The binder covers a stretch of β-strand on TsaE, the tRNA threonylcarbamoyladenosine biosynthesis protein from Ferrimicrobium, together with the adjoining loops and a few helical residues nearby. This surface mixes exposed hydrophobic side chains, charged residues and accessible backbone groups.

The target sequence is: MKLSVETAGAMFELGHRLGSALQPGDLVLLTGELGAGKTTFTQGVADGLGIQRSVTSPTFVTVKPYLLAGGGELYHVDLYRVDDPDYLYEQGILEELERGAMVVVEWAERSRLLDEYERLLVRIQLEGERRRLEVEATPGWQERLRWLL

The starting design, a helical minibinder of 75 residues, is: MKAVEEMKEILRRKVEEARRNPKKAADINADGYDIFDEFLGNFTKSERKEAKRMLFGSLKYLRDVVLNLLRRLAQ

Modelled complex:
């Protein structure tokens, strides 16, 4: 699926729509250059889940949990600085995903472990002031994607 | 590492703050992680790896306490 996004507000709104529909154990992968809008999209996702706190991309902490009313969890993961592609395994994030945490991963191309999981993949490409989004889904996601975005 | 012990104490105080203020516990957890991220900015790459290893348990404890508080509030 391909989308054109004109503004940061539209990127945030797209994230919000996804966040409102996330279910326990959902995995969302984001790829794209610095400044492409991955963090803006993630902020929208958090807003859609009802997280009132401003979400920021971690600089040195790779994995950051945001805890929901009622005890749900969103993990914001940023692999930009990660040297070891198996780092997610060592940090226990895959165990948290399997326990029903929701996970959003920026710079997801840096880990091959995520290829083993049902996931939504959002590739964000710069086109001047606009962004082009390519959205791919594993089979478990494809029915949901038709109605979601 | 003297700085790591200081960070453990900061995180321990966040746990106690969350217990005193359950309505703010989700924000207190996020504050703890933000303070830890700033703390890591003072180190070299190898020092950050070691600090993360040493403080993982303290961060996990904070998160686990806050999760429990949030679940109790939802009952």
């Amino acid at each position: 699926m391909k989308l054109s996004v004109e503004t940061a507000g539209a990127m945030f709104e797209l994230g919000h729509r996804l966040g409102s529909a996330l279910q326990p154990g959902d995995l969302v992968l984001l790829t794209g250059e610095l400044g492409a809008g991955k963090t803006t999209f993630t902020q929208g996702v958090a807003d859609g889940l009802g997280i009132q706190r401003s979400v920021t991309s971690p600089t040195f902490v790779t994995v950051k949990p945001y805890l929901l009313a009622g005890g749900g969890e969103l993990y914001h993961v940023d692999l930009y600085r990660v040297d070891d592609p198996d780092y997610l395994y060592e940090q226990g994030i895959l165990e948290e995903l399997e326990r029903g945490a929701m996970v959003v991963v920026e710079w997801a191309e840096r880990s091959r472990l995520l290829d083993e999981y049902e996931r939504l993949l959002v590739r964000i490409q710069l086109e001047g002031e606009r962004r082009r989004l390519e959205v791919e889904a594993t089979p478990g996601w494809q029915e949901r994607l038709r109605w979601l975005l | 590492m003297k700085a790591v012990e200081e960070m453990k104490e900061i995180l321990r105080r966040k746990v106690e703050e969350a217990r005193r203020n359950p309505k703010k516990a989700a924000d207190i957890n996020a504050d703890g992680y933000d303070i830890f991220d700033e703390f890591l900015g003072n180190f070299t790459k190898s020092e950050r790896k070691e600090a993360k290893r040493m403080l993982f348990g303290s961060l996990k404890y904070l998160r686990d306490v806050v999760l429990n508080l949030l679940r109790r509030l939802a009952q």

Every statement about binding here rests on a predicted interface, with structures and outcomes alike computed rather than measured. Each candidate is built on the best design so far, the baseline, and compared with it. Changes always refer to binder residues.

The first candidate, D27P, is strongly disfavored by the calculation. In the baseline, D27 on the binder's second helix hydrogen-bonds through its backbone to target R53, whereas the proline variant cannot be placed reliably on the target. Proline restricts the backbone and lacks an amide hydrogen, so it may distort this part of the helix. D27 stays.

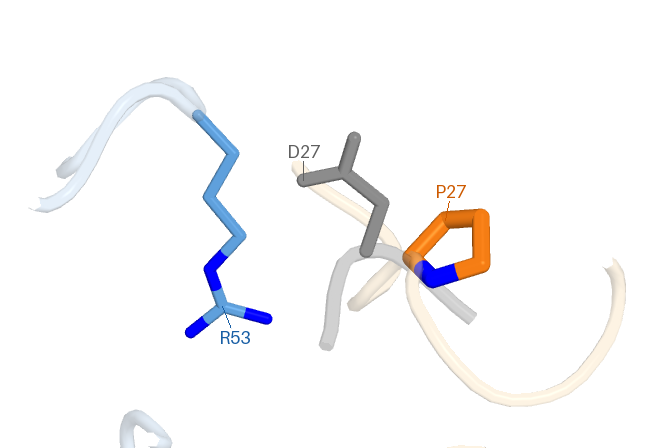
D27P beside target R53, with the old side chain in gray, the new one in orange and target residues in blue. Here and below, any dashes link polar atoms that lie close in one sampled model; the text goes by what most predictions agree on, which may be fewer bonds.

F39R is predicted to bind much more tightly and becomes the baseline. Neither phenylalanine nor arginine at this second-helix position makes a lasting contact with the target. Elsewhere, binder K52 gains packing against target V61 and a hydrogen bond to target T62. The effect looks indirect, perhaps through how the binder's helices settle together, but the contacts do not establish a mechanism.

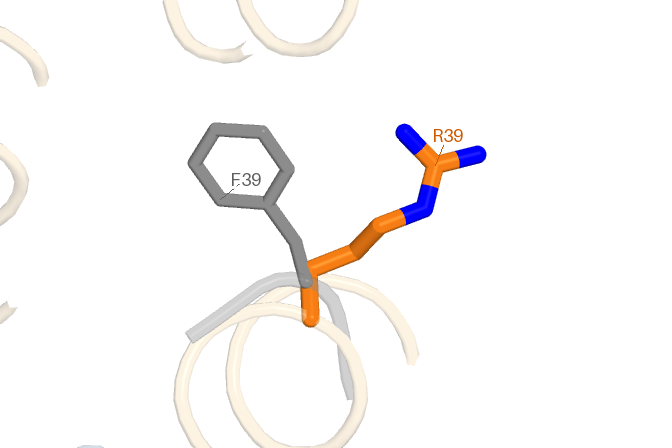
F39R, with no target residue near enough to be drawn.

With A30D, predicted binding is essentially unchanged. Alanine here on the second helix rests against target R53 and Y66. Aspartate keeps both, reaches target K64 and forms a salt bridge with R53. However, binder D27 loses its backbone hydrogen bond to that arginine, and binder K52 and R71 lose contact with target V61 and E73, respectively. Gains and losses appear to cancel, and alanine is retained.

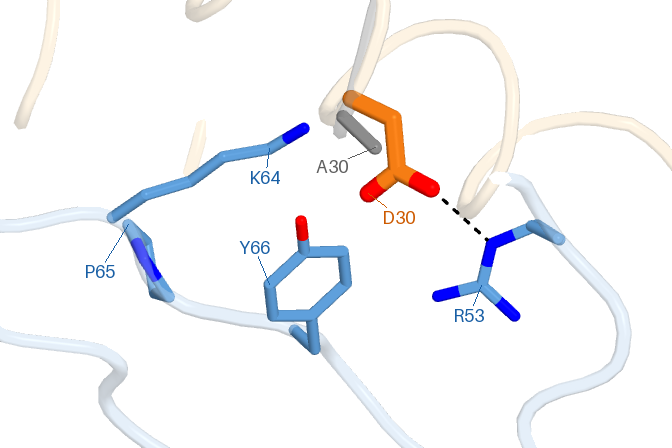
A30D among target R53, K64, P65 and Y66.

D34H/A74G is predicted to be highly damaging. Binder D34, on the second helix, forms salt bridges with target R53 and K64, while histidine only grazes K64. On the third helix, glycine gives up most of the contact A74 had with target G70. Binder D37 picks up a salt bridge to K64, evidently without compensating. Losing the acid between two positive charges is the likelier cause, although the changes are not separated.

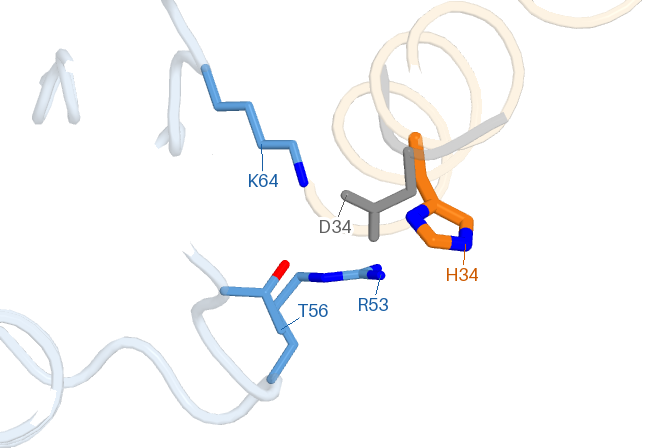
D34H with target R53, T56 and K64.

Predicted binding is sharply reduced by D27W/L40Y. In the baseline, D27 holds target R53 by a salt bridge as well as its backbone hydrogen bond, and L40, farther along the same helix, lies against target F60 and V61. The candidate has no dependable docked arrangement. Lost charge pairing or crowding by either aromatic ring could be responsible.

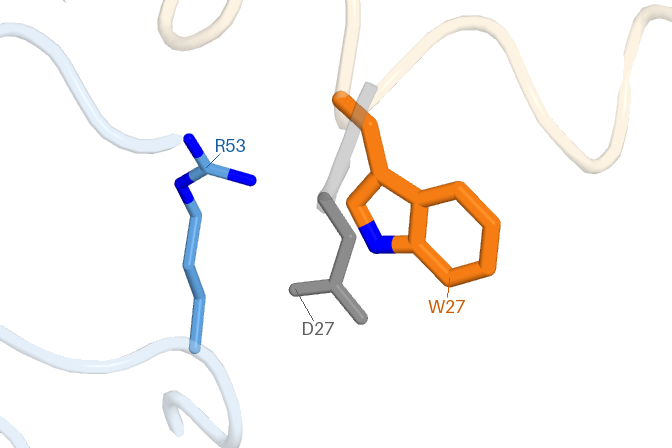
D27W next to target R53.

A30I is predicted to bind far more weakly. The alanine's fit against target R53 and Y66 gives way to a complex too uncertain to interpret. Since aspartate is tolerated, the site can take something larger than a methyl group. Isoleucine probably fits poorly because it branches close to the backbone and offers no charge to the neighboring arginine.

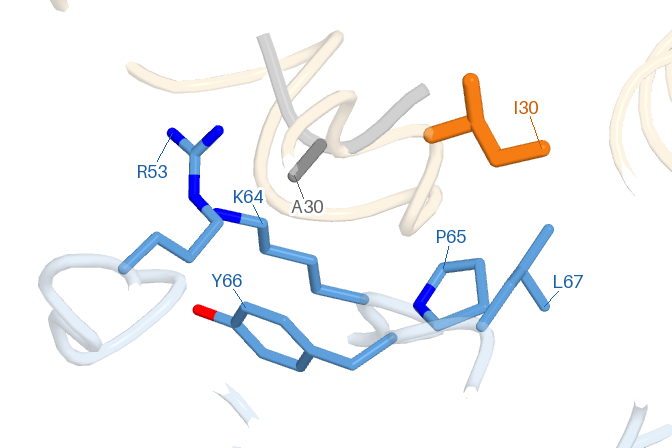
A30I laid onto the baseline pose, among target R53, K64, P65, Y66 and L67.

G41V/L70I is predicted to be tolerated, with no real gain. Valine on the second helix packs against target F60, which glycine hardly reached. Isoleucine on the third keeps the contact with target L67 and adds target A69. Both sites seem to have room for these side chains, but extra hydrophobic contact is not automatically useful, and neither change is carried forward.

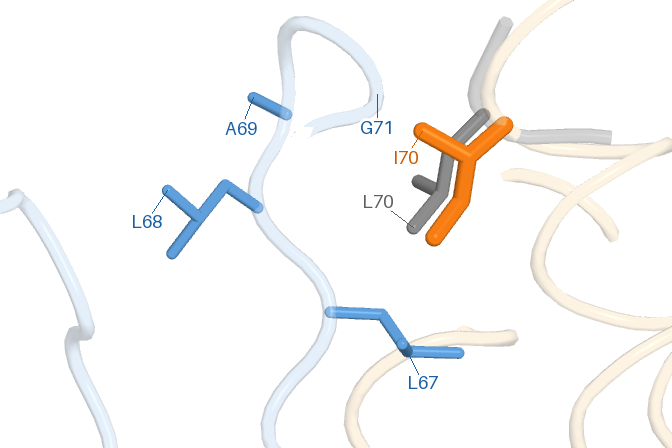
L70I near target L67, L68, A69 and G71.

R63K leaves predicted binding about where it was. From the third helix, R63 lies across target P65 and L67, hydrogen-bonds to target Y75 and pairs with target E73 and E96. Lysine preserves all of this except the E96 salt bridge, which suggests that this pairing is dispensable while a long, positive side chain does the rest. The baseline keeps arginine.

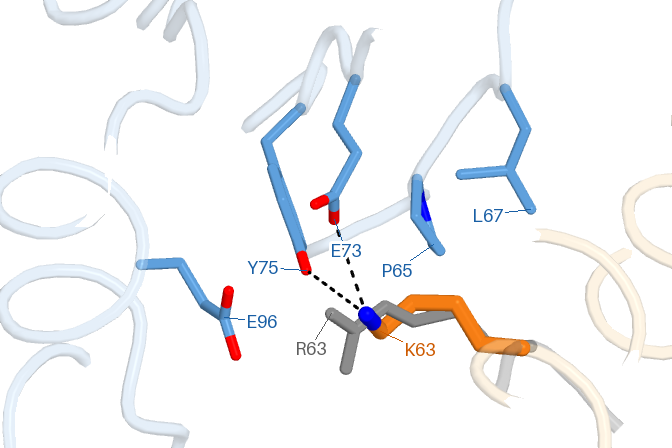
R63K with target P65, L67, E73, Y75 and E96.

The calculation disfavors R48M. Arginine at this third-helix position packs against target F60 despite lying near the like charge of target R81. Methionine keeps the packing and removes the apparent repulsion, so the contacts do not explain the result. R48 remains.

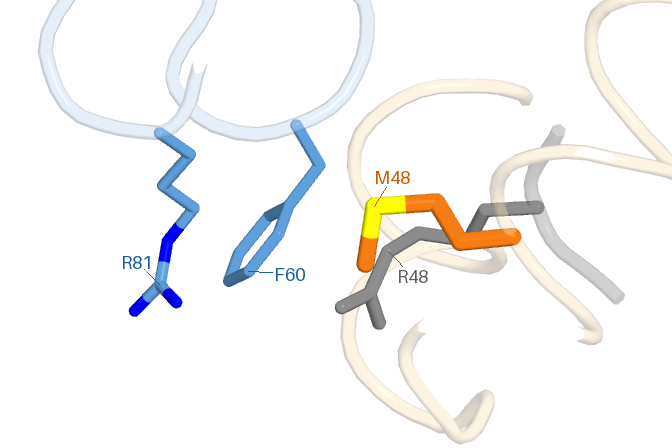
R48M beside target F60 and R81.

For L70W, predicted binding is greatly reduced. Like leucine, tryptophan touches target L67, and it adds packing and a backbone hydrogen bond at target L68. Meanwhile, binder N29 loses its hydrogen bond to the backbone of target P65, and both N29 and binder R63 come away from target L67. The large ring seems to win local contacts by unsettling its neighbors, a cost that isoleucine avoids.

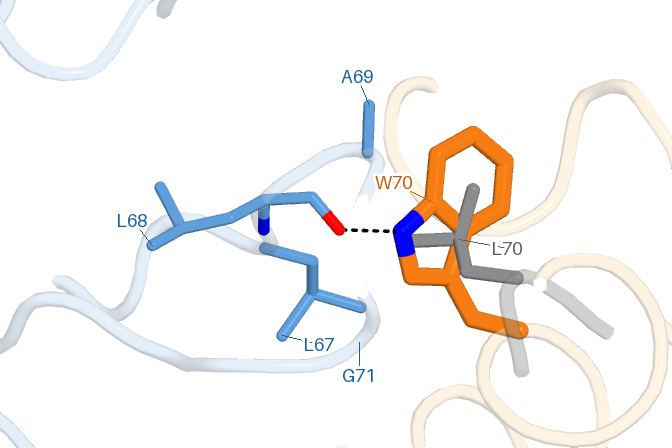
L70W against target L67, L68, A69 and G71.

N29L is strongly disfavored by the calculation. Asparagine on the second helix hydrogen-bonds to the backbone of target P65 and leans on target L67. Leucine touches both residues, but its side chain cannot make that bond. Binder R63, L67 and A74 also lose packing against target L67, G71 and G70, respectively. The amide probably sets the binder's alignment in a way that a hydrocarbon of similar size cannot.

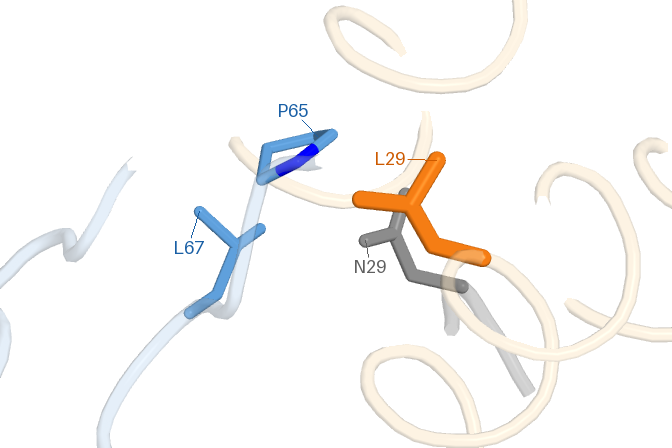
N29L with target P65 and L67.

A30Y is predicted to be severely damaging. Where alanine sits snugly against target R53 and Y66, tyrosine yields no trustworthy model of the complex. Taken with isoleucine, this suggests that the helix passes too close to the target here to admit a bulky side chain, even one with a polar tip.

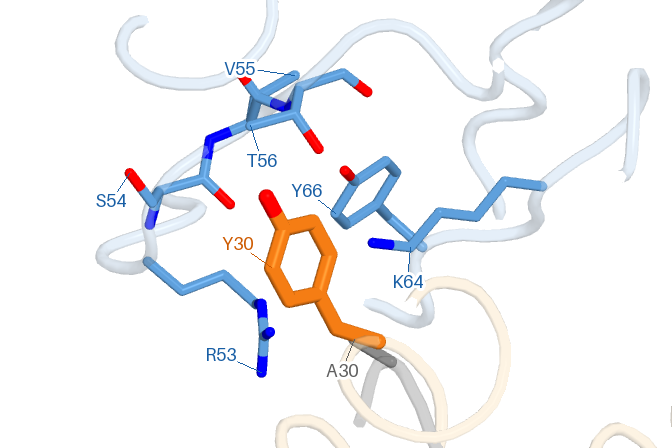
A30Y superimposed on the baseline pose, near target R53, S54, V55, T56, K64 and Y66.

The pair A30W/L40M is predicted to bind much more weakly. It alters both the alanine facing target R53 and Y66 and the leucine facing target F60 and V61, and the binder's placement becomes uncertain. The single changes at position 30 make tryptophan the natural suspect, while the effect of methionine remains unknown.

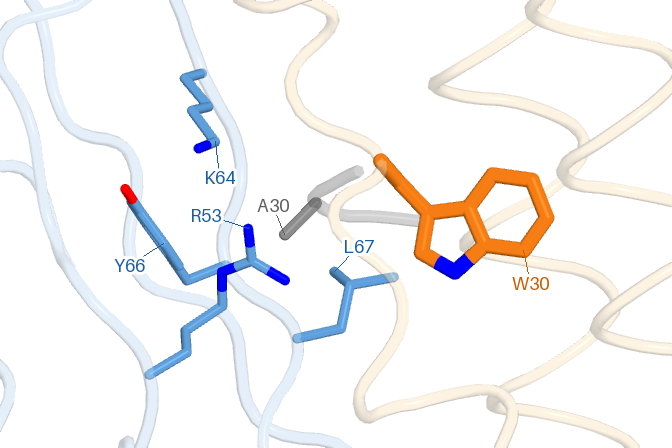
A30W laid onto the baseline pose, with target R53, K64, Y66 and L67.

D37G reduces predicted binding. From the second helix, D37 hydrogen-bonds to the backbone of target T59, F60 and V61, while glycine merely brushes F60 and V61. Binder Y33 also loses its packing against target K64, and binder R71 its salt bridge to target E73. A carboxylate is well suited to gathering a loop's backbone amides, so its removal probably explains the loss, though glycine may also loosen the helix.

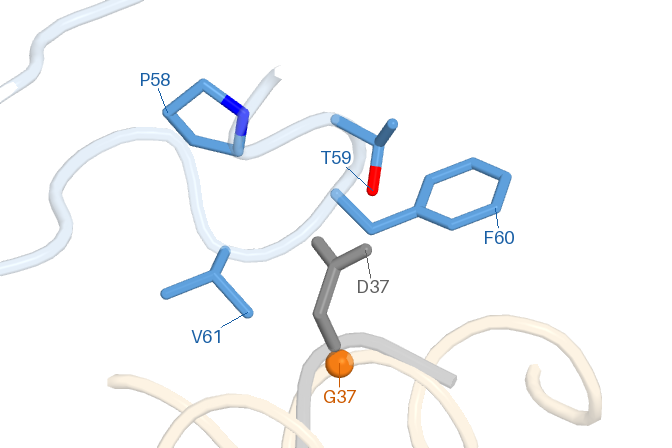
D37G beside target P58, T59, F60 and V61.

K52Q/L73R, both on the third helix, comes out neutral in the calculation. Lysine hydrogen-bonds to target T62 and the backbone of target F60 and packs against target V61, whereas glutamine bonds to target Y87 instead. Position 73 has no persistent target partner before or after. One polar attachment may be substituting for another, and the baseline stays as it is.

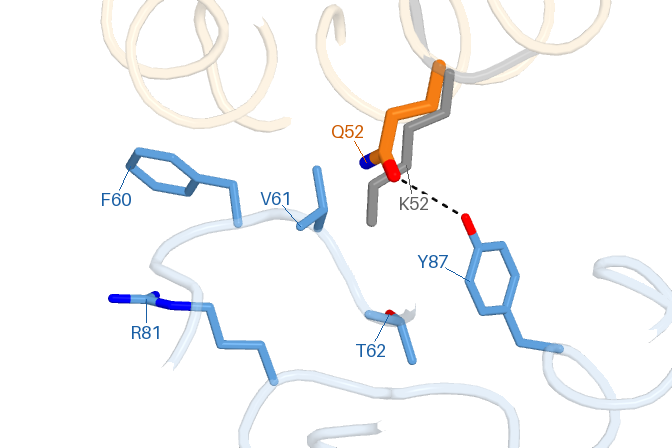
K52Q among target F60, V61, T62, R81 and Y87.

Predicted binding improves with F36I, which joins F39R in the baseline. Phenylalanine on the second helix packs against target V61, and isoleucine scarcely reaches it, so added contact cannot be the reason. The smaller side chain may let the surrounding helix seat more comfortably against the target loop.

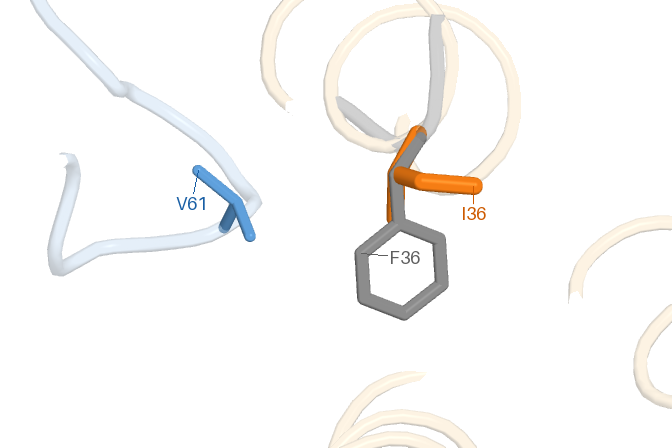
F36I next to target V61.

A30F/R71T is heavily disfavored by the calculation. In the baseline, A30 meets target R53 and Y66, and R71 on the third helix pairs with target E73 while lying near the like charge of target R99. No reliable complex emerges for the candidate. Another ring at position 30 fits the pattern of crowding, but losing the R71 salt bridge could contribute.

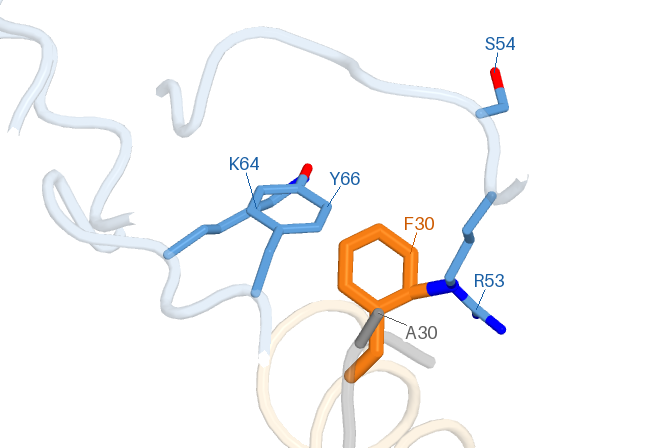
A30F with target R53, S54, K64 and Y66.

R48L/K52Y is predicted to bind far more weakly. Both original residues engage target F60, R48 by packing and K52 by a hydrogen bond to its backbone, and K52 also contacts target T62 and Y87. The new contacts cannot be read because the docking is uncertain. Methionine at 48 is already unfavorable, and tyrosine may be too large where glutamine is accommodated, so either change or both could matter.

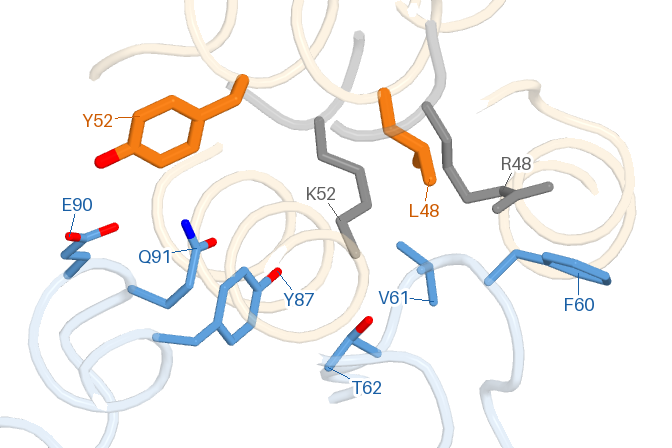
R48L/K52Y laid onto the baseline pose, near target F60, V61, T62, Y87, E90 and Q91.

F43L/V66A is predicted to be advantageous, and both changes are kept. Position 43, in a binder loop, makes no sustained target contact with either side chain. On the third helix, alanine retains only a trace of valine's contact with target L67. Binder A26 now packs against that leucine, and binder R71 rests on target G71 and hydrogen-bonds to its backbone. Trimming bulk may allow a closer fit, but neither change can be credited alone.

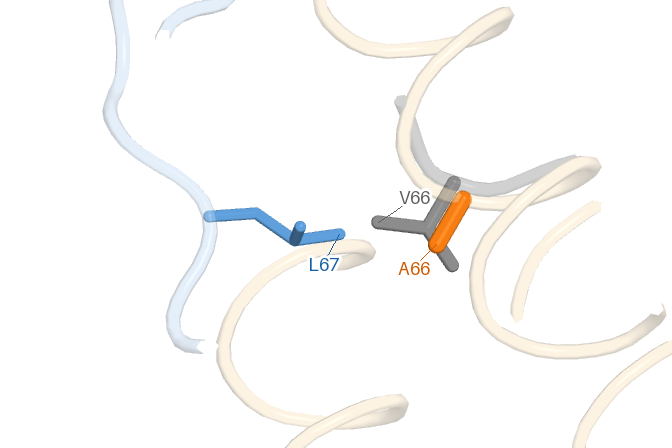
V66A beside target L67.

The best design overall is therefore F36I/F39R/F43L/V66A, which is predicted to bind much more tightly than the start and has a confidently modelled interface.

Its sequence is: MKAVEEMKEILRRKVEEARRNPKKAADINADGYDIIDERLGNLTKSERKEAKRMLFGSLKYLRDVALNLLRRLAQ

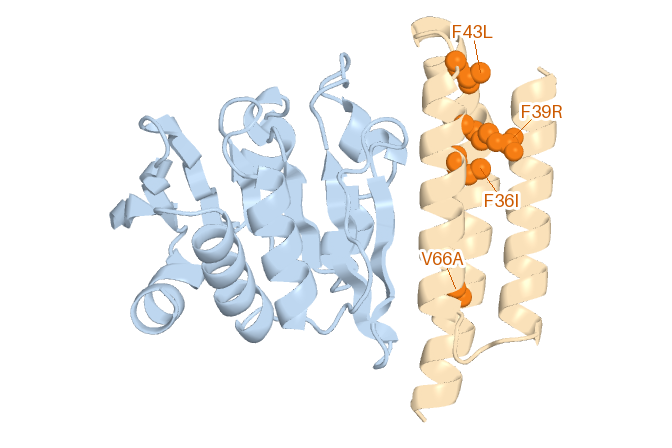
The whole final complex, with the target in pale blue, the binder in pale orange and the side chains that differ from the start as orange spheres.

On this target, the predictions favor a binder whose second helix presents an acidic, hydrogen-bonding face. Binder D27, D31 and D34 surround target R53, with D34 also reaching target K64. Binder D37 grips the backbone of target T59 to V61, and binder N29 bonds to the backbone of target P65. Single changes support the aspartate at 37 and the asparagine at 29 directly, while the case for D34 comes from a paired change. Binder Y33 and L40 supply the accompanying packing. Position 30 is best kept compact, as alanine or aspartate.

On the binder's third helix, the predictions favor arginine at 48 against target F60, a flexible hydrogen-bonding residue such as lysine or glutamine at 52, and arginine or lysine at 63 toward target E73 and Y75. Target L67 is covered by moderate aliphatic side chains, with leucine at binder position 67 and leucine or isoleucine at 70.

They argue against proline at 27, isoleucine or aromatic rings at 30, tryptophan at 70, and trading away the backbone hydrogen bonds made by N29 and D37. The favored candidates all replace a binder phenylalanine at the margin of the interface or away from it, in one case together with alanine at 66. The predicted gains thus come from keeping the polar anchors and adjusting the residues around them, rather than from pushing larger hydrophobic groups into the target.